A nanobody against a Caulobacteraceae DUF559 domain-containing protein

An aspartate in a target loop lies against the backbone of this nanobody's CDR2, beside a largely hydrophobic helical surface. The target is a DUF559 domain-containing protein from Caulobacteraceae. All structures and changes in binding described here come from computation, not experiment.

Target sequence: MENTSDTVRNRAKRLRRTMGLSERRLWRLLRANQLDGLHFRRQHPLGPFFLDFYCHAARLVVEVDGGAHSIPGRSEQDRKRDQWLDERGVSTLRLPDHLVENDINGALFEIRRAITTRLGTTEQP

Starting nanobody: QVQLVESGGGLVQAGGSLRLACIASGRTQYIWYMAWFRQAPGKEREFVAAIGMLLGRTYYGESVKGRFTISRDNAKNTVYLQMNRLKPEDTAVYFCAARLSVGPILSRPEDYDFWGQGTQVTVSS

The predicted pose of the binder on its target:
């Protein structure tokens, strides 16, 4: 039990050290329940994955995606990961890096829309 | 672009009640918080109350806590301020404000992006 948790925590530490500016800027807005009281966790472990920003109340993962992945097969890995999460009731919202950098209000709008969908009411436009 | 129009102001005797309304139009789906501020002659704008537009959490200034209630009707894009047990010191122009950003402090006027023209509330002794 503790060995698996330690391995996951060690990977989270490495990821945090390489975290880009966009991820840091987004976290500054998500932390401390600033989105109308919703709680987000950073680098949340779930199964074999780390979830960038996870809101348990909405079963929603928010990921910042640079778009230009240098790692071959990354899109396919993302699809498999998203499907694995979907099967467990967790939805993924990917935000382009440039959206977070250049239009943070647009990024917040997308997050709000995803949360609204997950919380079950469709009364909002 | 968001437009805010206040209504419901007027003259009321001390101990009385009044209900203000603020109707929002335009790109209202981007609003995270709506708030009421007030300004008496010669004084700075004072935070009265705020409400989160996603979950409806409410926030109050100390001078009005327990007497005023902020609420919303998302179907009508309207926020209300129910003011009970009014006192002469509640006399002010009341402004509706909207913000597209999130943050831990909701009481600072400079964090609000759009403002109404204000509605006068006068409480006579």
């Amino acid at each position: 039990m503790e060995n698996t948790s330690d391995t996951v925590r060690n990977r989270a530490k490495r990821l945090r050290r390489t975290m880009g500016l966009s991820e840091r800027r987004l976290w500054r807005l998500l932390r401390a329940n600033q989105l109308d009281g919703l709680h987000f966790r950073r680098q949340h472990p779930l199964g074999p994955f780390f979830l960038d920003f996870y809101c348990h109340a909405a079963r929603l993962v928010v990921e910042v995606d640079g778009g230009a992945h240098s790692i071959p097969g990354r899109s396919e890995q993302d699809r498999k990961r998203d499907q694995w999460l979907d099967e467990r009731g967790v939805s993924t919202l990917r935000l382009p890096d440039h959206l977070v950098e250049n239009d943070i209000n647009g990024a917040l709008f997308e997050i709000r829309r995803a949360i609204t969908t997950r919380l079950g009411t469709t009364e909002q436009p | 672009q968001v437009q805010l129009v206040e209504s419901g102001g007027g003259l009321v005797q001390a101990g009385g009640s009044l209900r203000l309304a603020c109707i929002a139009s335009g790109r209202t789906q981007y609003i995270w918080y709506m708030a009421w501020f007030r300004q008496a002659p010669g004084k700075e704008r004072e935070f009265v109350a705020a409400i989160g537009m996603l979950l409806g959490r409410t926030y109050y200034g100390e001078s009005v806590k327990g007497r005023f209630t902020i609420s919303r009707d998302n179907a009508k894009n309207t926020v209300y301020l129910q003011m009970n047990r009014l006192k002469p010191e509640d006399t002010a122009v009341y402004f509706c404000a909207a913000r597209l950003s999130v943050g831990p402090i909701l009481s600072r006027p400079e964090d609000y992006d759009f403002w109404g023209q204000g509605t006068q509330v006068t409480v006579s002794s």

Numbering runs sequentially along each chain, without an antibody scheme. At the start, CDR2 hydrogen-bonds to that aspartate, target D36. CDR1 lies across target L108, F109 and R112, and CDR3 touches target L29, Q34 and L35. All substitutions are in the binder.

Design 1. L100V/P104G, compared with the starting nanobody, produces looser predicted binding. In CDR3, L100 grazes target N105 and L108, while valine reaches only N105. Glycine gives up the proline's packing on target Q34 and may make the loop floppier. Binder L54 gains contact with target T116, but the pair is dropped.

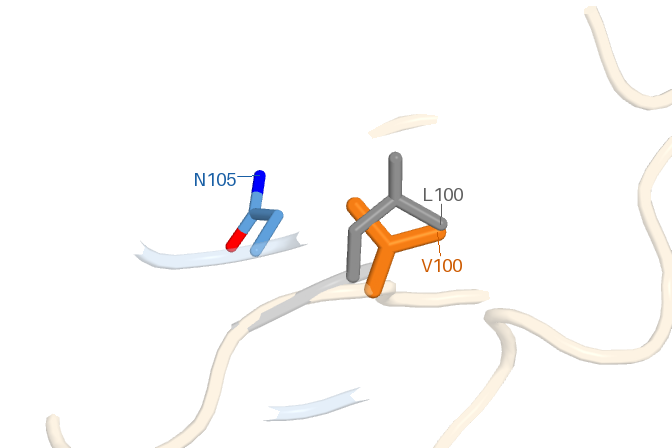
L100V beside target N105, with the old side chain gray, the new one orange and target residues blue. These views use one predicted model apiece and draw its polar contacts as dashes; the text counts only contacts that most of the models share.

Design 2. W32L/L54K: a much worse binder in prediction, with no reliable pose. W32 in CDR1 had packed on target L35, L108 and R112, and L54 in CDR2 on target D36 and I115. Shrinking one hydrophobic side chain or charging the other could each be responsible.

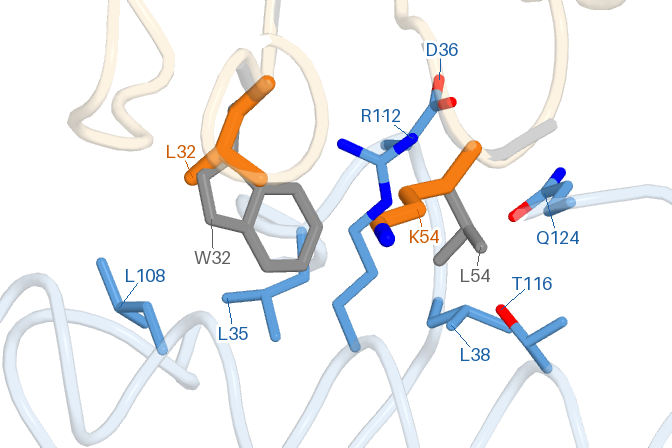
W32L/L54K laid onto the earlier pose, near target L35, D36, L108 and R112.

Design 3. Predicted affinity after Q29E/L54I improves, making this the best design so far. Glutamate keeps the glutamine's packing on target F109 and backbone hydrogen bond to target R112, whose positive charge may favor it. Isoleucine keeps the backbone bond and packing at target D36 but trades target I115 for R112. Neither substitution can be credited alone, and both carry forward.

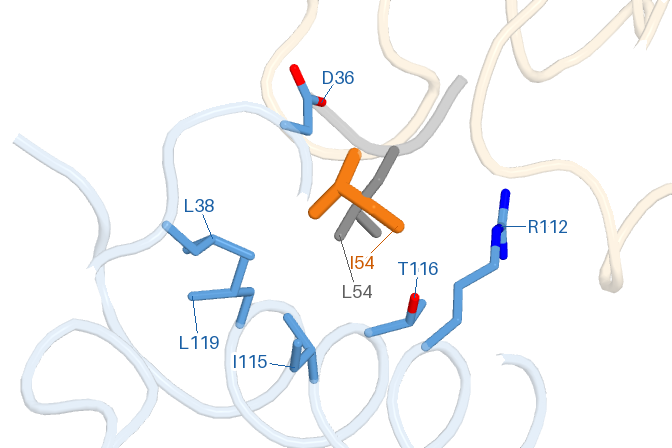
L54I among target D36, R112 and I115.

Design 4. Modelled binding by the G52E variant falls far behind that of the best design so far, and no trustworthy pose emerges. G52 in CDR2 only brushes target D36. A glutamate probably lacks room here, and would bring one carboxylate up against another.

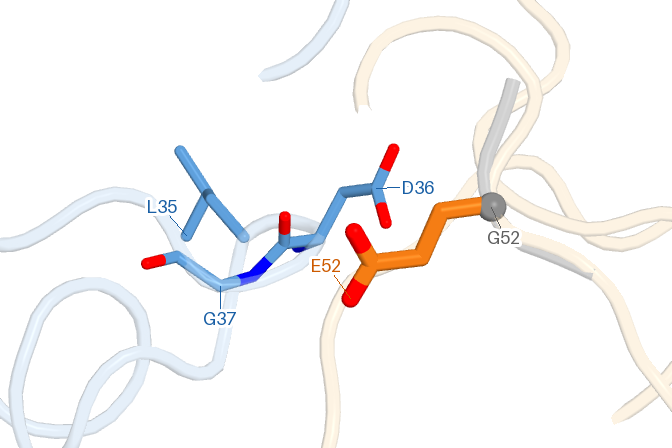
G52E laid onto the earlier pose, beside target L35, D36 and G37.

Design 5. The predicted outcome of E29Y is a loss of binding. Tyrosine keeps the backbone bond to target R112 but leaves F109 for E123, Q124 and P125 at the end of the target chain. Binder G56 also loses its bond to target D36. A chain end, likely to be mobile, seems a poor exchange for the helix.

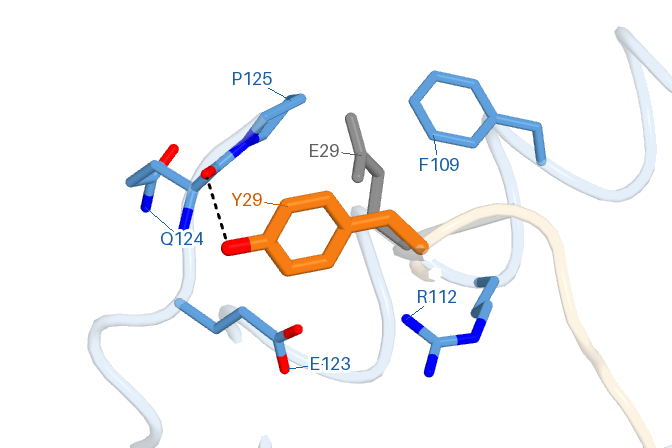
E29Y with target F109, R112 and E123 to P125.

Design 6. Set against the best design so far, I54R is predicted to be far worse, with no dependable pose. Isoleucine had packed between target D36 and R112. Arginine might pair with the aspartate, but its length and its charge next to R112 probably count for more.

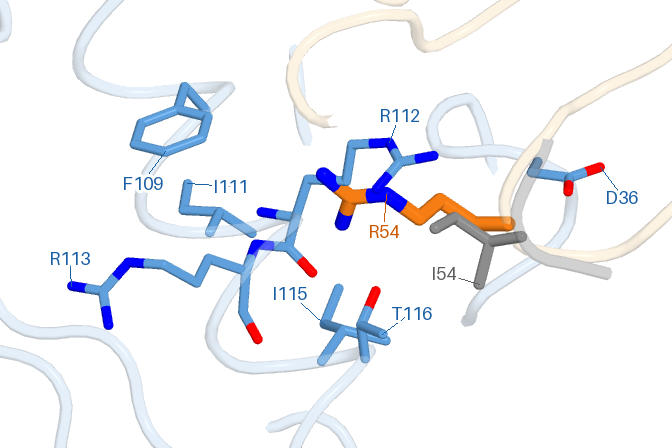
I54R laid onto the earlier pose, near target D36, R112 and I115.

Design 7. L55F/R57Y is expected to give much looser binding than the best design so far, and cannot be placed with confidence. In CDR2, L55 had packed on target D36 and L38, and R57 on target G37. The rings may crowd this loop, or the lost positive charge near D36 may matter.

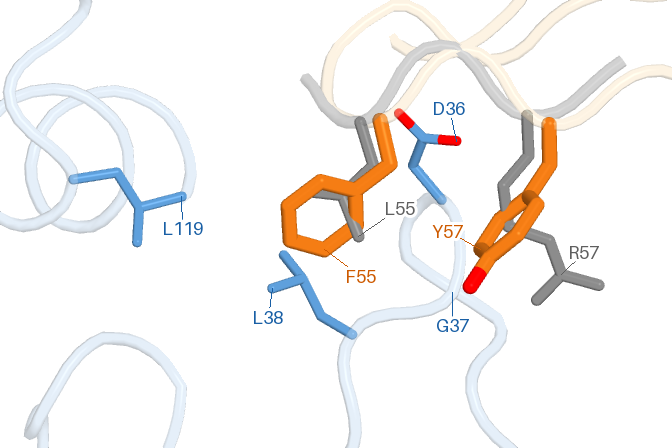
L55F/R57Y with target D36, G37 and L38.

Design 8. Y30R/S101K: a weaker predicted binder. In CDR1, arginine packs on target F109 as tyrosine did. In CDR3, lysine loses the serine's light touch on target N105 and L108, and binder G56 again loses its bond to target D36. This design alone cannot separate the two effects.

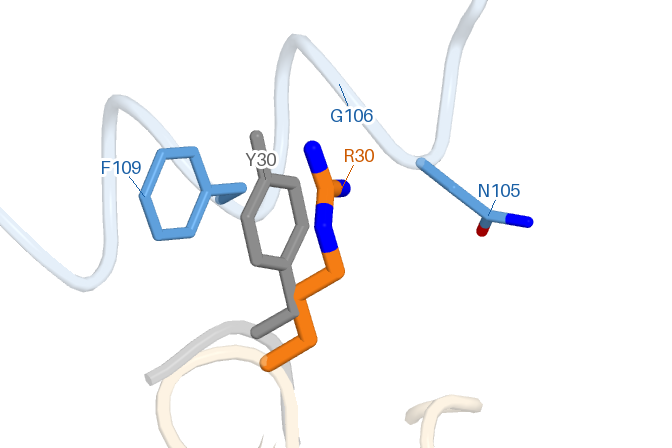
Y30R near target N105, G106 and F109.

Design 9. Computed affinity after I54N/L55M drops sharply, and the pose becomes uncertain. Both original residues had made backbone bonds to target D36 while packing around it, I54 toward target R112 and L55 toward L38. Polar asparagine and flexible methionine may support this turn less well.

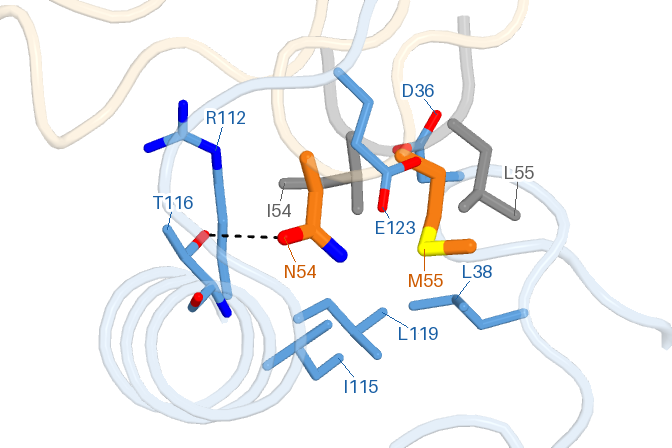
I54N/L55M among target D36, L38, R112 and I115.

Design 10. Predicted binding by the Y30L variant trails that of the best design so far. Leucine still packs on target F109, so the contacts do not explain the loss. It may cover that ring less fully than tyrosine does.

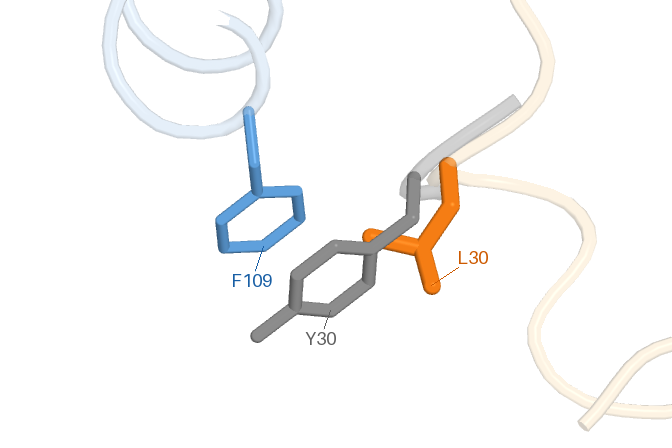
Y30L against target F109.

Design 11. The outcome of Y30R is a predicted gain in binding, and this becomes the best design so far. Target F109 remains the partner. Arginine's long chain and flat, charged tip can lie against an aromatic ring, which may explain the gain. Design 8 differs from this one only by S101K, so the lysine accounts for that loss.

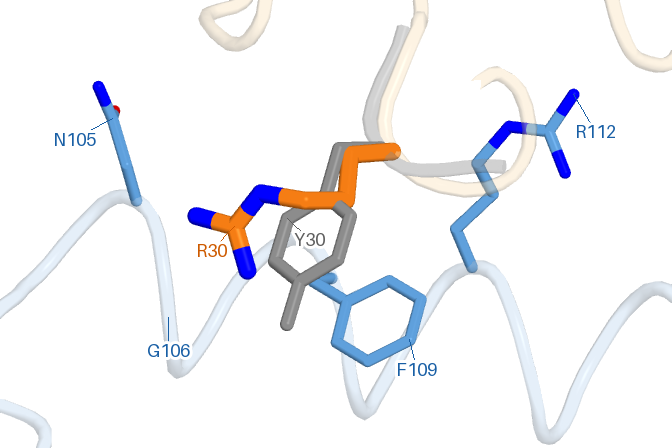
Y30R with target F109 and nearby N105, G106 and R112.

Design 12. Against the new best design, W32L comes out far worse in prediction and yields no credible pose. The tryptophan had packed on target L35, L108 and R112, and by now also hydrogen-bonded to the L108 backbone. Leucine offers less surface and no side-chain donor. This substitution could by itself explain design 2.

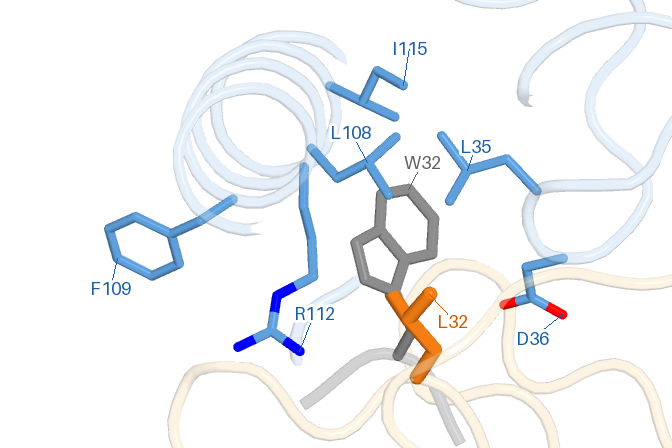
W32L among target L35, L108 and R112.

Design 13. R30V/I31L loosens modelled binding relative to the best design so far. Valine still touches target F109, leucine keeps position 31's backbone bond to target R112, and binder P104 regains target Q34. The contacts show no clear cause, though a short aliphatic residue at 30 also fared poorly in design 10.

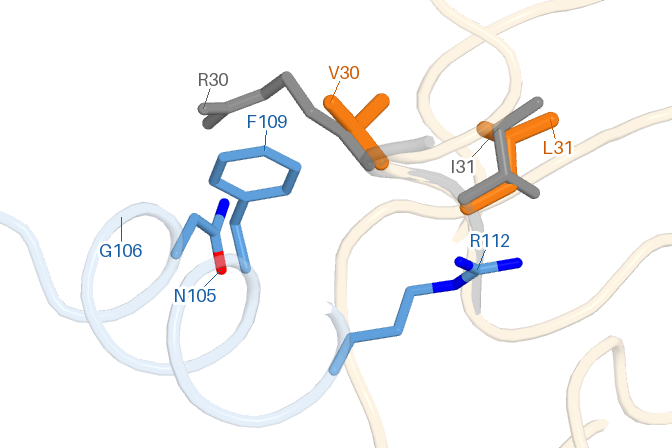
R30V/I31L near target F109 and R112.

Design 14. L100I/V102P: a far poorer binder by prediction. Isoleucine loses the light contact with target N105 and L108. Proline keeps the valine's packing on target L35 and L108 but loses L29 and Q34. Binder I54 gains target L38, but the bonds from binder W32 to target L108 and binder G56 to target D36 disappear. A reshaped CDR3 may be shifting the whole interface.

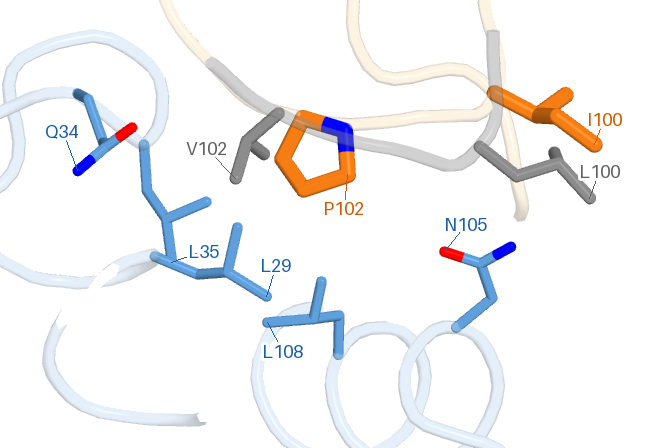
L100I/V102P with target L29, Q34, L35, N105 and L108.

Design 15. Expected affinity after I54V/L100T is reduced. Valine keeps the contacts with target D36 and R112, and threonine replaces a glancing contact with a hydrogen bond to target N105. Binder W32 and P104 also gain packing on target D36 and Q34, respectively. These contacts do not explain the loss, which may reflect smaller side chains burying less surface.

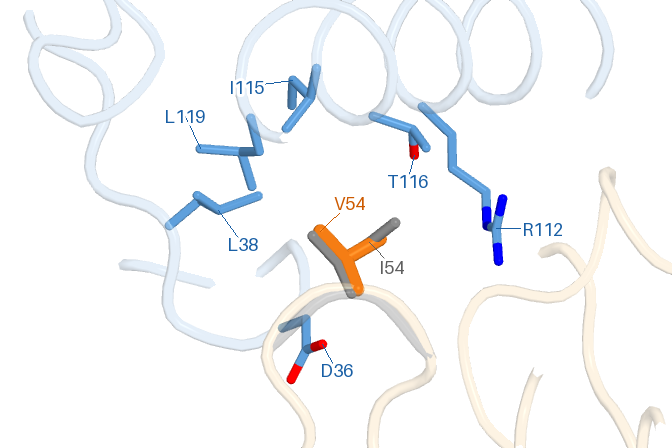
I54V among target D36, R112 and I115.

Design 16. Predicted binding by the S101D variant resembles that of the best design so far. Aspartate skims target N105 and L108 as serine does, although binder V102 loses its packing on L108. This position appears to accept a short polar residue more readily than lysine. Serine stays.

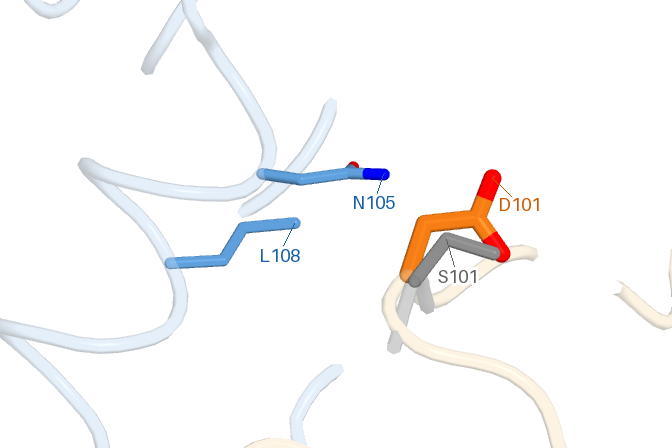
S101D beside target N105 and L108.

Design 17. The computed outcome of E29V/W32F is a large loss of binding, with no convincing pose. E29 had contacted target F109 and R112, and W32 target L35, L108 and R112. Phenylalanine is smaller and cannot make the tryptophan's hydrogen bond. That would fit design 12, but losing the glutamate may also contribute.

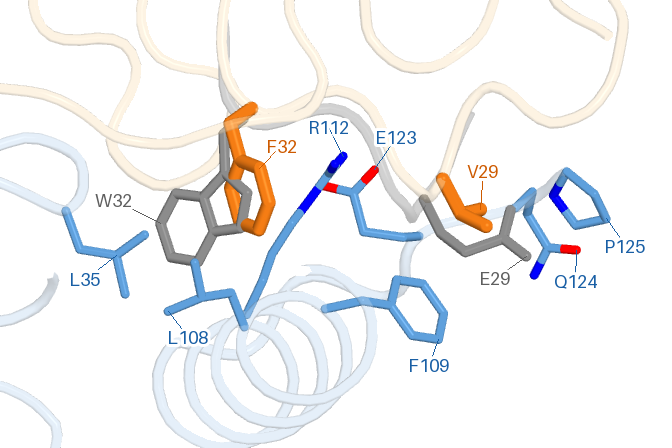
E29V/W32F near target L35, L108, F109 and R112.

Design 18. Measured against the best design so far in prediction, I31L/I105T binds better, and both substitutions are kept. Leucine preserves the backbone bond to target R112, and binder position 105 in CDR3 has no stable target contact before or after. Binder R57 gains a backbone bond to target D36. The effect may be indirect, through loop shape, and cannot be assigned to either substitution.

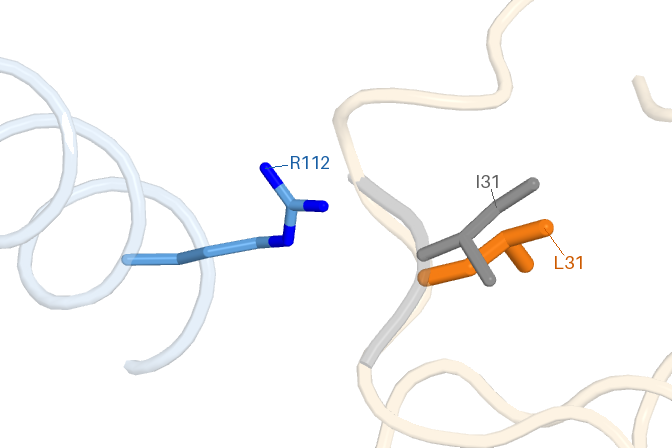
I31L beside target R112.

Design 18 is the best overall. It carries Q29E/Y30R/I31L/L54I/I105T, has a confidently modelled interface, and is predicted to bind far better than the starting nanobody.

Final nanobody: QVQLVESGGGLVQAGGSLRLACIASGRTERLWYMAWFRQAPGKEREFVAAIGMILGRTYYGESVKGRFTISRDNAKNTVYLQMNRLKPEDTAVYFCAARLSVGPTLSRPEDYDFWGQGTQVTVSS

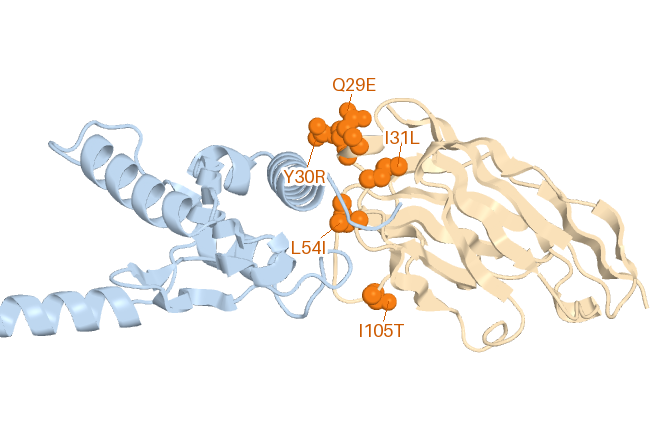
The final complex, with the target pale blue, the binder pale orange and side chains that differ from the start as orange spheres.

The predictions favor a binder that surrounds target D36 with backbone hydrogen bonds from positions 53 to 57, with Y33 bonding to the target backbone at Q34 and D36. That arrangement appears to suit glycine at binder position 52 and branched hydrophobic residues at 54 and 55, isoleucine and leucine in the best design. On the helical side, they favor tryptophan at 32 against target L35, L108 and R112, arginine at 30 on target F109, and glutamate at 29, which joins position 31 in backbone bonding to R112. In CDR3, the best design retains L100 on target N105 and V102 on target L29, Q34, L35 and L108.

The clearest things to avoid, on these predictions, are leucine at binder position 32, glutamate at 52, arginine at 54, tyrosine at 29, leucine at 30 and lysine at 101. Changes at 55, 57, 100, 102 and 104 lose ground only as tested, in pairs, so their individual effects remain open. Framework R72 sits close to the like charge of target R112, and no design tests whether relieving that would help.